Mutations at an antibody interface with arsenate reductase

A cysteine in a loop just ahead of a charged helix was the most distinctive residue of this site on the target, an arsenate reductase (glutaredoxin) from Bacteroidota. The binder was an antibody Fv. Nothing was made or assayed; all structures and binding outcomes were computed.

Target sequence: MTTIYHNPRCGKSREGLAIMEQSGQEFQIIKYLDTPLSKEDIQKLLKKLQYKPIELIRQKETIWKEHFKGKELSDEQIIEAMVQYPKLIERPIVVVGNKAVVGRPPEKIKDLL

Starting Fv: VH: EVQLQQSGPELVKPGASVKMSCKASGYTLTFYLMHWVKQKPGQGLEWIGYIFFKDGSAKYNEKFKGKATLTSDKSSSTAYMELSSLTSEDSAVYYCARDPYFDYWGQGTLVTVSA VL: DIVMTQSPATLSVTPGDRVSLSCRASQSIGDELHWYRQKSHESPRLLIKYADESVSGIPSRFSGSGSGSDFTLSINSVEPEDVGVYYCQNDDIDTSTFGSGTKLEIK

Predicted complex (target, then binder):
Amino acid sequence: MTTIYHNPRCGKSREGLAIMEQSGQEFQIIKYLDTPLSKEDIQKLLKKLQYKPIELIRQKETIWKEHFKGKELSDEQIIEAMVQYPKLIERPIVVVGNKAVVGRPPEKIKDLL
Amino acid sequence: EVQLQQSGPELVKPGASVKMSCKASGYTLTFYLMHWVKQKPGQGLEWIGYIFFKDGSAKYNEKFKGKATLTSDKSSSTAYMELSSLTSEDSAVYYCARDPYFDYWGQGTLVTVSA
Amino acid sequence: DIVMTQSPATLSVTPGDRVSLSCRASQSIGDELHWYRQKSHESPRLLIKYADESVSGIPSRFSGSGSGSDFTLSINSVEPEDVGVYYCQNDDIDTSTFGSGTKLEIK
Repeated sequence: MTTIYHNPRCGKSREGLAIMEQSGQEFQIIKYLDTPLSKEDIQKLLKKLQYKPIELIRQKETIWKEHFKGKELSDEQIIEAMVQYPKLIERPIVVVGNKAVVGRPPEKIKDLL
Repeated sequence: EVQLQQSGPELVKPGASVKMSCKASGYTLTFYLMHWVKQKPGQGLEWIGYIFFKDGSAKYNEKFKGKATLTSDKSSSTAYMELSSLTSEDSAVYYCARDPYFDYWGQGTLVTVSA
Repeated sequence: DIVMTQSPATLSVTPGDRVSLSCRASQSIGDELHWYRQKSHESPRLLIKYADESVSGIPSRFSGSGSGSDFTLSINSVEPEDVGVYYCQNDDIDTSTFGSGTKLEIK
């Protein structure tokens, strides 16, 4: 099922949503700050993105800088950080079938549609 | 090309209401939020709120709740803002602008409230 | 509510000067900050999006930097056409906010 993981407070996430709307395709919206993702959900996203966990982290976030930056963290610990602090998850994420992209820049979404 | 064409200037009396328009062209307006921004003469920019044409939902800056009402008409690709119970504090230029990062602005509608 | 504080309020410069305009948010806004220039009797014009991203059609002398709560717009070599008021904006769907502006004047 085509899906956008969306944060309405983020401009680039809103750009991604507009691209999804313009495509004419049916899709689901998951507001992942309202309905937190499980560890398994994040693992599936990372596999579809072909990302290491650190690549999905918003490293400029205050939470990351204060609590995680500079520590030796395993992939597992980085995933747990995203479960505990969903604001760390880079957005938007668009999933089509077995593939996904982070819409940064938002036009990458068009490549998947 | 994207264009936001606003209605012409308004001269109105205190206590009255005024309704202005912002007609969008060059893109599918139902996929974007339309914002409204106030600028009093010689002053800065003040965000009023937005409307989403797809479902008609609006969000307002708390300062403008009860003052501004945002509506839209999909068939004419037009967003509207109505200002009620006008006072001299409402004399300003009002802009519409497209979300996000406001890359397109209307030319502004001047509202003058004068006895 | 997020408060956007711009400084200086007015900046008088000579053509060719390098200038920096400051914008500070009262709390962290990541990179959700945009810069605009408004010339007299005109609508605002987007100069820089997302703190540091260039905008098509904007001269390369304009650049942005910063993240979190402290942001800078730089003009490498000011031209007479750059006269106007510069605004920063936090683009948050719930509480979008503009700074008070920096007026740029030519001596």

Numbering ran sequentially along each chain, not by an antibody scheme. Antibody residues are labelled heavy-chain or light-chain, and all others belong to the target. Each variant was built on and compared with the baseline, the best design up to that point.

The first variant was heavy-chain p.Phe31Tyr + light-chain p.Asp91Gly. In CDR-H1, the phenylalanine had packed against Glu21 and Gln22; in CDR-L3, the aspartate had formed a salt bridge with Arg14. Through these mutations predicted affinity rose, and the variant became the baseline. The tyrosine also reached Ala18, while the glycine only grazed Arg14 and light-chain Glu32 lost its bridge to Arg91. Broader packing on the helix may have outweighed the lost ion pairs, although neither mutation was tested alone.

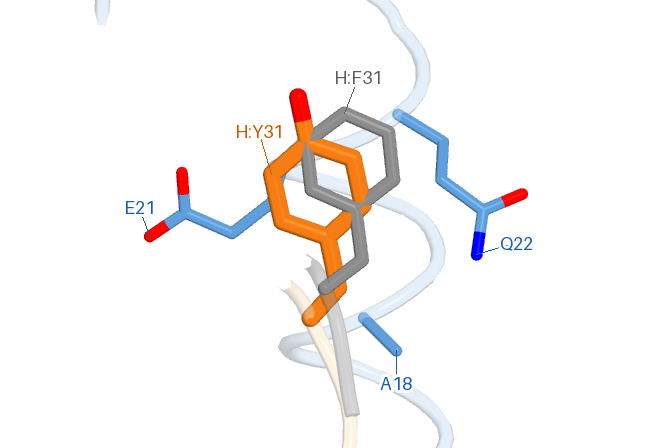
Heavy-chain p.Phe31Tyr beside Ala18, Glu21 and Gln22, with the old side chain gray, the new one orange and target residues blue. These views use one predicted model apiece and draw its polar contacts as dashes; some don't hold up in repeat predictions, and the text doesn't count them.

Next came heavy-chain p.Tyr32Leu + p.Tyr101Arg with light-chain p.Glu32Tyr + p.Glu53Tyr. The tyrosines had hydrogen-bonded to Gln22 and Glu15, respectively, while the glutamates had engaged the Gly11 backbone and Lys12. This variant fell far short of the baseline in predicted binding. No reliable pose emerged, possibly because so many polar contacts were disturbed together.

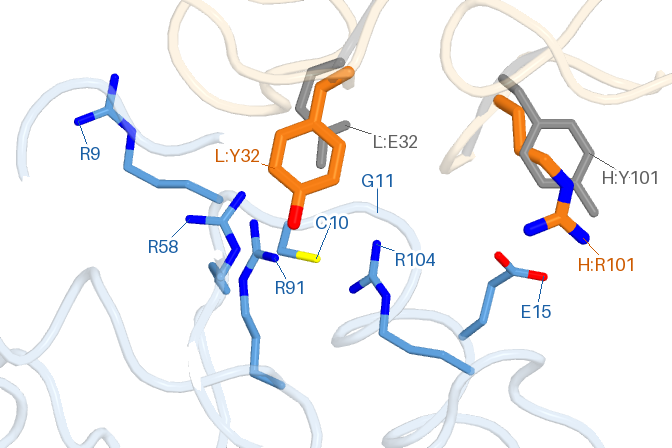
Light-chain p.Glu32Tyr and heavy-chain p.Tyr101Arg, laid onto the earlier pose near Cys10, Gly11, Glu15 and Arg91.

In heavy-chain p.Thr28Ala + p.Tyr32Ser with light-chain p.Gly30Glu, only the tyrosine had held steady contacts, with Ala18 and Gln22. Predicted affinity went up, and these mutations were carried forward. The serine made no lasting contact, but the alanine packed against Glu21 and Gln22, its backbone hydrogen-bonding to the latter. Heavy-chain Thr30 gained hydrogen bonds to Glu21 and heavy-chain Tyr31 reached Leu17, while heavy-chain Lys54 lost its bridge to Glu21. The new glutamate paired with Arg58, though close to the like-charged Glu61. Smaller side chains may have let CDR-H1 settle against the helix.

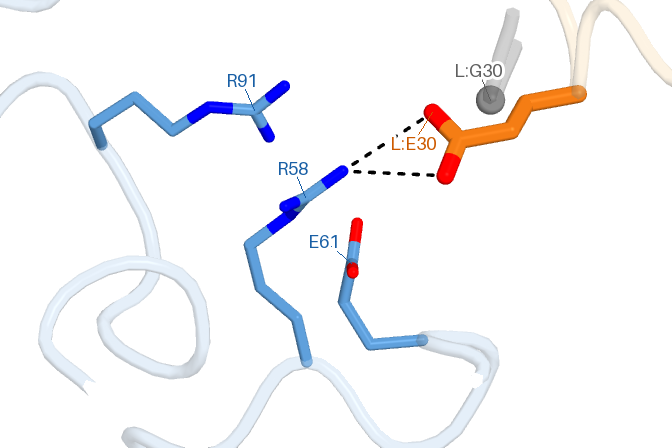
Light-chain p.Gly30Glu with Arg58, Glu61 and Arg91.

Heavy-chain p.Pro100Ser + light-chain p.Tyr50Phe altered a proline that lay on Gly11 and Glu15, and a tyrosine that packed on Gly11 and Lys12 and hydrogen-bonded to Glu15 and the Lys12 backbone. Carrying both, the modelled complex appeared far less stable than the baseline. It had no dependable pose, which could reflect a more flexible CDR-H3, the missing hydroxyl, or both.

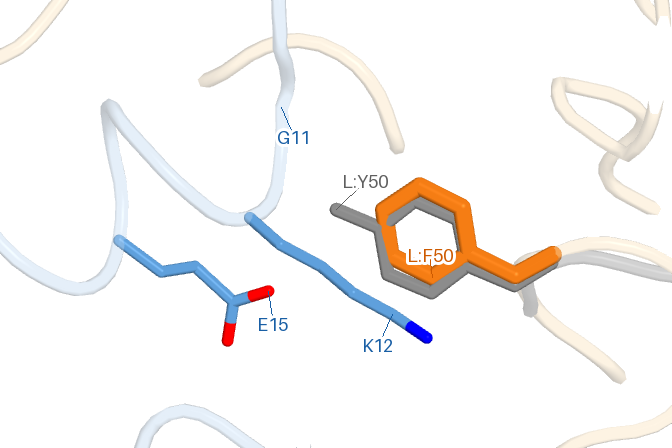
Light-chain p.Tyr50Phe, laid onto the earlier pose beside Gly11, Lys12 and Glu15.

Heavy-chain p.Leu33Phe + light-chain p.Ile93Ser replaced a leucine at the fringe of Arg14 and an isoleucine resting on Arg9 and Arg14. With this pair, predicted affinity fell sharply. The phenylalanine packed on Arg14, and the serine hydrogen-bonded to the Pro8 backbone. These gains perhaps failed to replace the isoleucine's nonpolar cover of the arginine side chains, though the ring could also have fitted poorly.

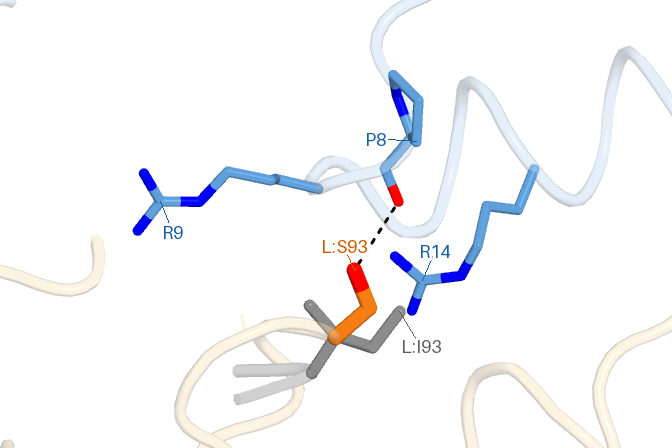
Light-chain p.Ile93Ser with Pro8, Arg9 and Arg14.

Heavy-chain p.Leu29Val + p.Tyr101His was combined with light-chain p.Thr95Ser. The leucine had brushed Glu21, the tyrosine had packed on and hydrogen-bonded to Glu15, and the threonine had no steady partner. The variant roughly matched the baseline in predicted binding and was not kept. Histidine retained only the packing, but light-chain Lys49 gained bridges to Glu15 and Glu107, and light-chain Asp31 to Lys12, possibly in compensation.

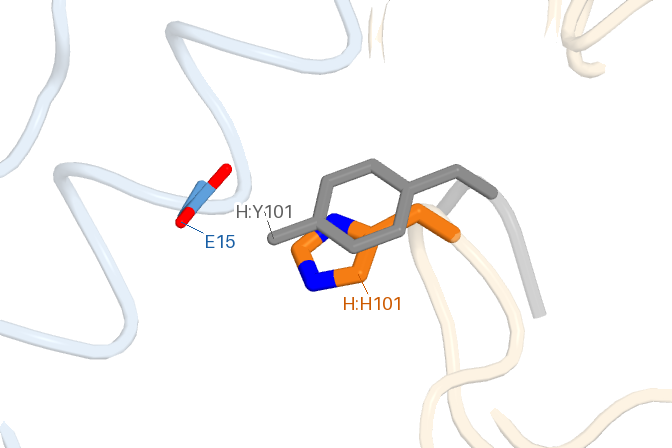
Heavy-chain p.Tyr101His beside Glu15.

Heavy-chain p.Ala28Thr + p.Tyr31Phe restored two starting residues. The alanine had contacted Glu21 and Gln22, and the tyrosine Leu17, Glu21 and Ile29. Predicted affinity was down by a wide margin. Phenylalanine kept the ring's contacts and added Phe27, whereas threonine lost both the packing and the backbone hydrogen bond to Gln22. That suggested a poor fit for the branched threonine, although loss of the tyrosine hydroxyl could have contributed.

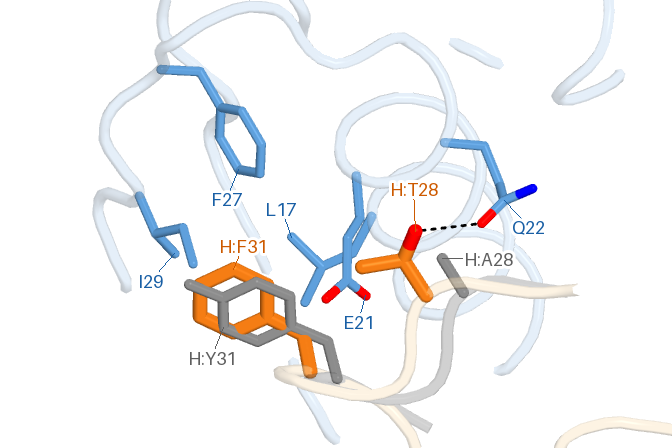
Heavy-chain p.Ala28Thr + p.Tyr31Phe with Leu17, Glu21, Gln22, Phe27 and Ile29.

Another variant joined heavy-chain p.Thr30Ser + p.Tyr31Lys + p.Tyr101Phe to light-chain p.Tyr50Glu. The first two positions had engaged Glu21, and the last two had hydrogen-bonded to Glu15. The modelled complex appeared less stable than the baseline. Serine and lysine preserved the CDR-H1 contacts, but neither phenylalanine nor glutamate hydrogen-bonded to Glu15, and the glutamate touched only Lys12. Losing the light-chain tyrosine's hold on the start of the helix was a plausible cause.

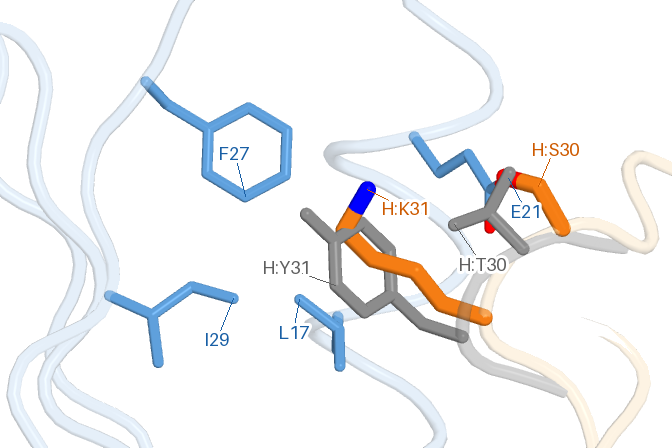
Heavy-chain p.Thr30Ser + p.Tyr31Lys with Leu17, Glu21, Phe27 and Ile29.

Heavy-chain p.Asp99Tyr with light-chain p.Tyr50Trp + p.Gly91Phe changed the aspartate paired with Arg14, the tyrosine on Gly11, Lys12 and Glu15, and the glycine near Arg14. These mutations greatly lowered predicted affinity. No credible pose was found; the larger aromatics may have crowded the helix while leaving Arg14 without its counter-charge.

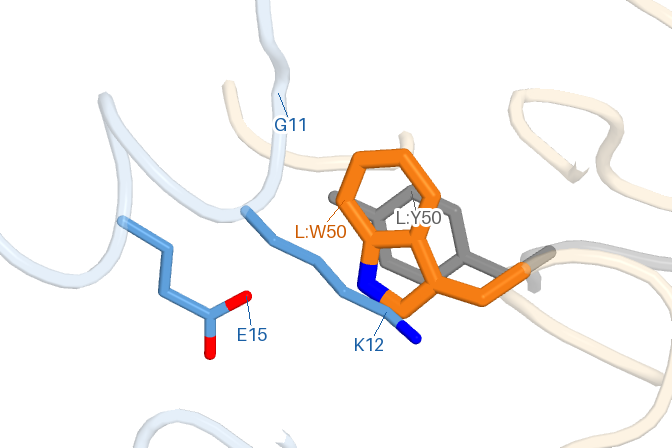
Light-chain p.Tyr50Trp with Gly11, Lys12 and Glu15.

Heavy-chain p.Ala28Thr + p.Tyr31Phe, at the positions covering Leu17, Glu21, Gln22 and Ile29, then recurred with light-chain p.Glu30Gly, which removed the partner of Arg58. This variant underperformed the baseline in predicted binding. Threonine again missed Gln22, glycine had no steady contact, and light-chain Tyr50 lost its hydrogen bond to Glu15. The decline was smaller than with the heavy-chain pair alone, suggesting that the Arg58 bridge offered little net benefit.

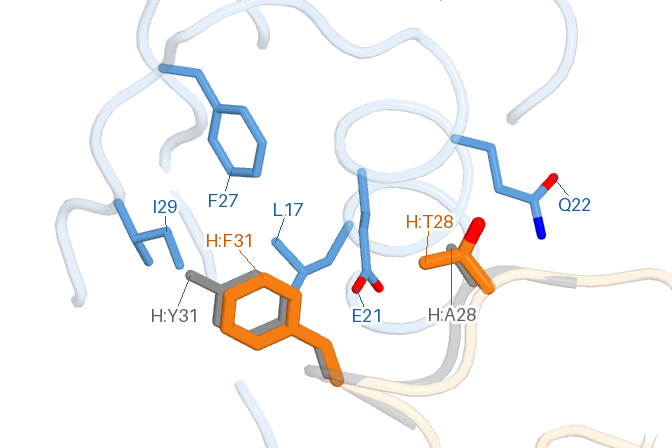
Heavy-chain p.Ala28Thr + p.Tyr31Phe near Leu17, Glu21, Gln22, Phe27 and Ile29.

Heavy-chain p.Ala28Glu + light-chain p.Tyr50Lys put charges in place of the alanine on Glu21 and Gln22 and the tyrosine on Gly11, Lys12 and Glu15. Predicted affinity went down. The glutamate kept the alanine's contacts but sat near Glu21, the lysine touched only Lys12, and light-chain Glu32 lost its hydrogen bond to Gly11. Like-charge repulsion and lost hydrogen bonds may both have mattered.

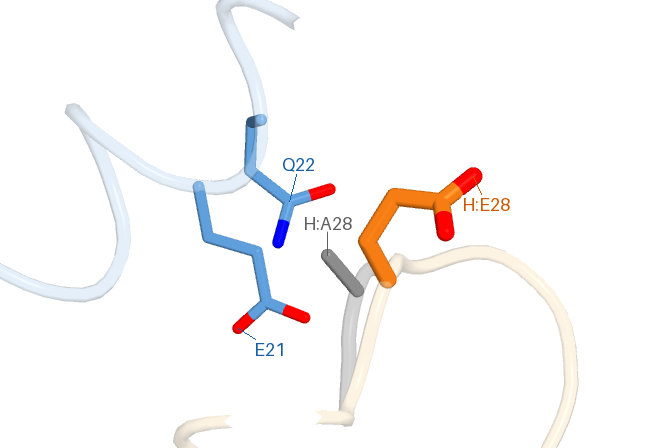
Heavy-chain p.Ala28Glu with Glu21 and Gln22.

In heavy-chain p.Tyr27Arg + p.Leu29Thr + p.Tyr101Lys, the first two residues had only skimmed Gln22 and Glu21, and the third had hydrogen-bonded to Glu15. The modelled complex appeared about as stable as the baseline, which was retained. Arginine packed on Gln22, threonine on Glu21 and Gln22, and lysine formed a salt bridge with Glu15. These gains were perhaps offset as heavy-chain Ala28 lost its backbone hydrogen bond and light-chain Ile93 left Arg9.

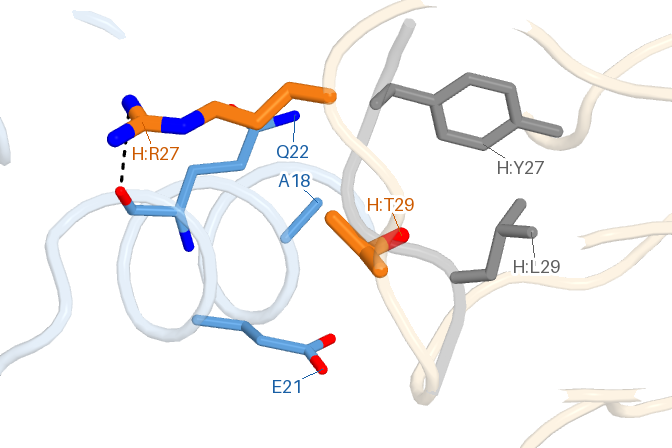
Heavy-chain p.Tyr27Arg + p.Leu29Thr with Ala18, Glu21 and Gln22.

Heavy-chain p.Tyr101Gly + light-chain p.Glu30Gly removed side chains that had engaged Glu15 and Arg58, respectively. Predicted affinity held roughly steady, and the baseline stayed. Neither glycine made a lasting contact, but light-chain Lys49 again bridged to Glu15 and Glu107, and light-chain Asp31 to Lys12. Both side chains thus seemed dispensable when neighbouring charges could step in.

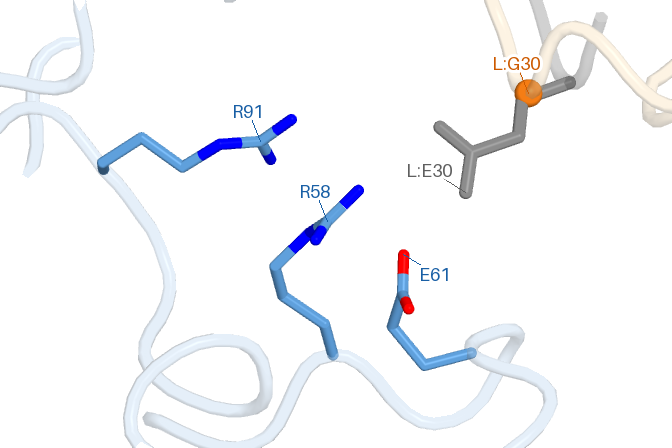
Light-chain p.Glu30Gly with Arg58, Glu61 and Arg91.

Heavy-chain p.Leu29Lys + p.Thr30Lys + p.Asp99Trp replaced the leucine near Glu21, the threonine hydrogen-bonded to it, and the aspartate paired with Arg14. The variant trailed far behind the baseline in predicted binding. Its pose could not be established. As with tyrosine earlier, a bulky ring in place of the aspartate was a likely culprit, though the lysines could not be excluded.

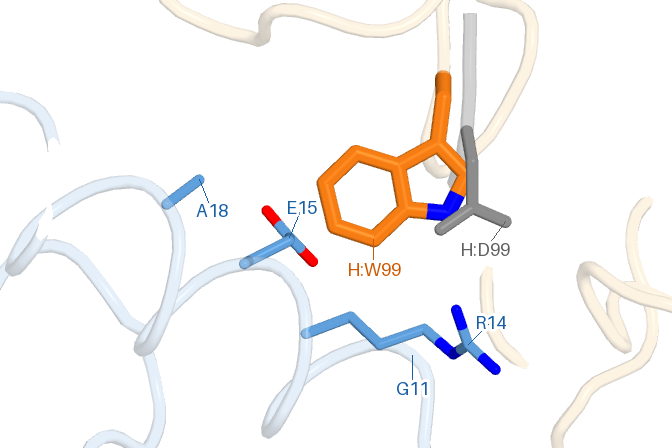
Heavy-chain p.Asp99Trp with Gly11, Arg14, Glu15 and Ala18.

Heavy-chain p.Tyr31Ser + p.Pro100Gly + p.Tyr101Phe was combined with light-chain p.Ile93Tyr. The old residues had lined the site from Arg9 and Arg14, past Gly11 and Glu15, to Leu17, Glu21 and Ile29. Predicted affinity was sharply down. No trustworthy pose remained, perhaps because packing was disrupted in several loops at once.

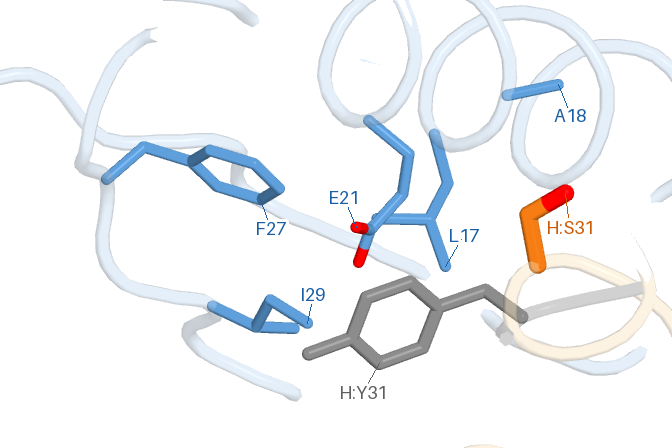
Heavy-chain p.Tyr31Ser with Leu17, Ala18, Glu21, Phe27 and Ile29.

Heavy-chain p.Pro100Ile + light-chain p.Glu30Ile changed the proline on Gly11 and Glu15 and the glutamate paired with Arg58. Carrying the two isoleucines, the modelled complex appeared much less stable than the baseline. It too lacked a reliable pose. Since the glutamate had seemed expendable, the proline's compact, rigid ring was the likelier loss.

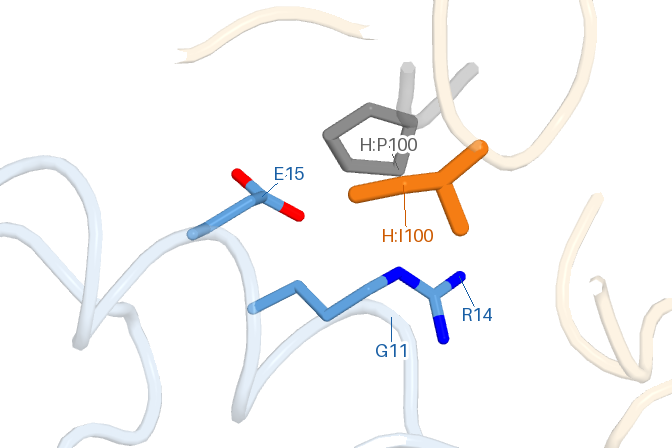
Heavy-chain p.Pro100Ile with Gly11, Arg14 and Glu15.

Heavy-chain p.Leu29Ile + p.Tyr101His came with light-chain p.Asp52Ser + p.Asp92Leu. The leucine had grazed Glu21 and the tyrosine had hydrogen-bonded to Glu15; of the aspartates, only the second had a steady partner, Arg9. Through these mutations predicted affinity rose, giving a new baseline. Histidine packed on Glu15, which gained a bridge from light-chain Lys49. Isoleucine stayed peripheral, serine and leucine made no steady contact, and light-chain Tyr50 lost its hydrogen bond to the Lys12 backbone. The contacts did not explain the gain, since the same histidine and bridge had appeared in a neutral variant.

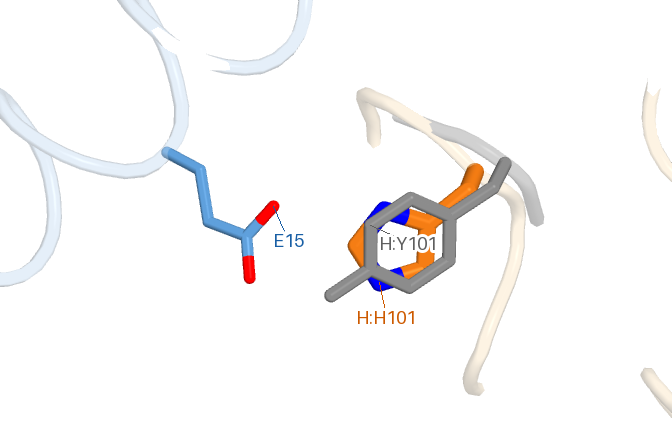
Heavy-chain p.Tyr101His next to Glu15.

Heavy-chain p.Ala28His + p.Asp99Gln replaced the alanine on Glu21 and Gln22 and the aspartate paired with Arg14. This variant underperformed the new baseline in predicted binding. Histidine kept the alanine's contacts, while glutamine offered Arg14 only a hydrogen bond, and heavy-chain Pro100 shifted from Gly11 to Glu15. Loss of the charge pairing was the most evident explanation, although it was not isolated.

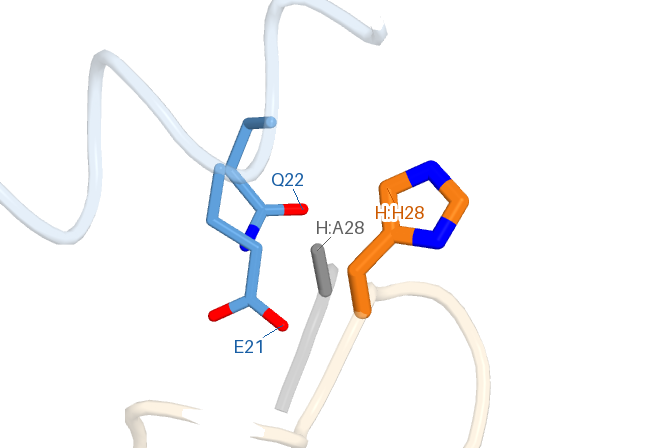
Heavy-chain p.Ala28His with Glu21 and Gln22.

The best design overall carried heavy-chain p.Thr28Ala + p.Leu29Ile + p.Phe31Tyr + p.Tyr32Ser + p.Tyr101His and light-chain p.Gly30Glu + p.Asp52Ser + p.Asp91Gly + p.Asp92Leu. Its interface was modelled with confidence, and its predicted binding far exceeded that of the starting Fv.

Final Fv: VH: EVQLQQSGPELVKPGASVKMSCKASGYAITYSLMHWVKQKPGQGLEWIGYIFFKDGSAKYNEKFKGKATLTSDKSSSTAYMELSSLTSEDSAVYYCARDPHFDYWGQGTLVTVSA VL: DIVMTQSPATLSVTPGDRVSLSCRASQSIEDELHWYRQKSHESPRLLIKYASESVSGIPSRFSGSGSGSDFTLSINSVEPEDVGVYYCQNGLIDTSTFGSGTKLEIK

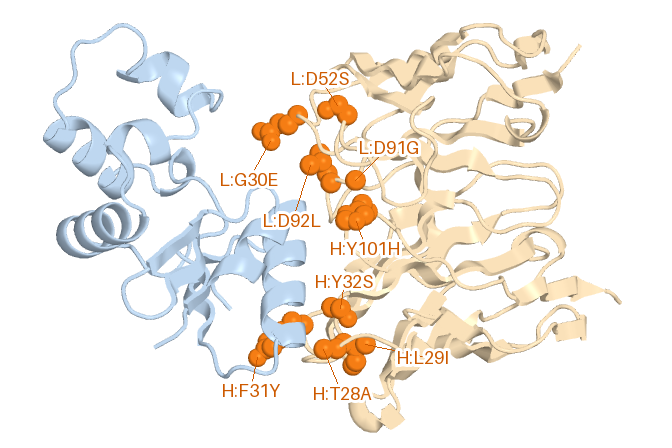
The whole final complex, with the target pale blue, the binder pale orange and side chains that differ from the start as orange spheres.

Because mutations always came in groups, the preferences at single positions remained inferences. At the start of the helix, the predictions favored an acidic heavy-chain Asp99 against Arg14, a rigid heavy-chain Pro100 on Gly11, and the ring and hydroxyl of light-chain Tyr50 at Gly11 and Lys12. They also favored nonpolar light-chain Ile93 across Arg9 and Arg14. Every variant replacing one of these had weaker predicted binding. Around them, light-chain Glu53, Asp94 and Lys49 supplied opposite charges to Lys12, Arg9 and Glu15, respectively, and light-chain Glu32 hydrogen-bonded to the Gly11 backbone.

At the far end of the helix, the predictions favored a small heavy-chain Ala28 with its backbone bonded to Gln22, a hydroxyl at heavy-chain position 30 for Glu21, and heavy-chain Tyr31 across Leu17, Phe27 and Ile29. Heavy-chain positions 29 and 101 tolerated varied side chains, and light-chain Glu30 appeared optional. The predictions argued against bulky or neutral replacements for heavy-chain Asp99, larger or acidic side chains at heavy-chain position 28, and exchanging heavy-chain Pro100 or light-chain Tyr50, even for a similar residue.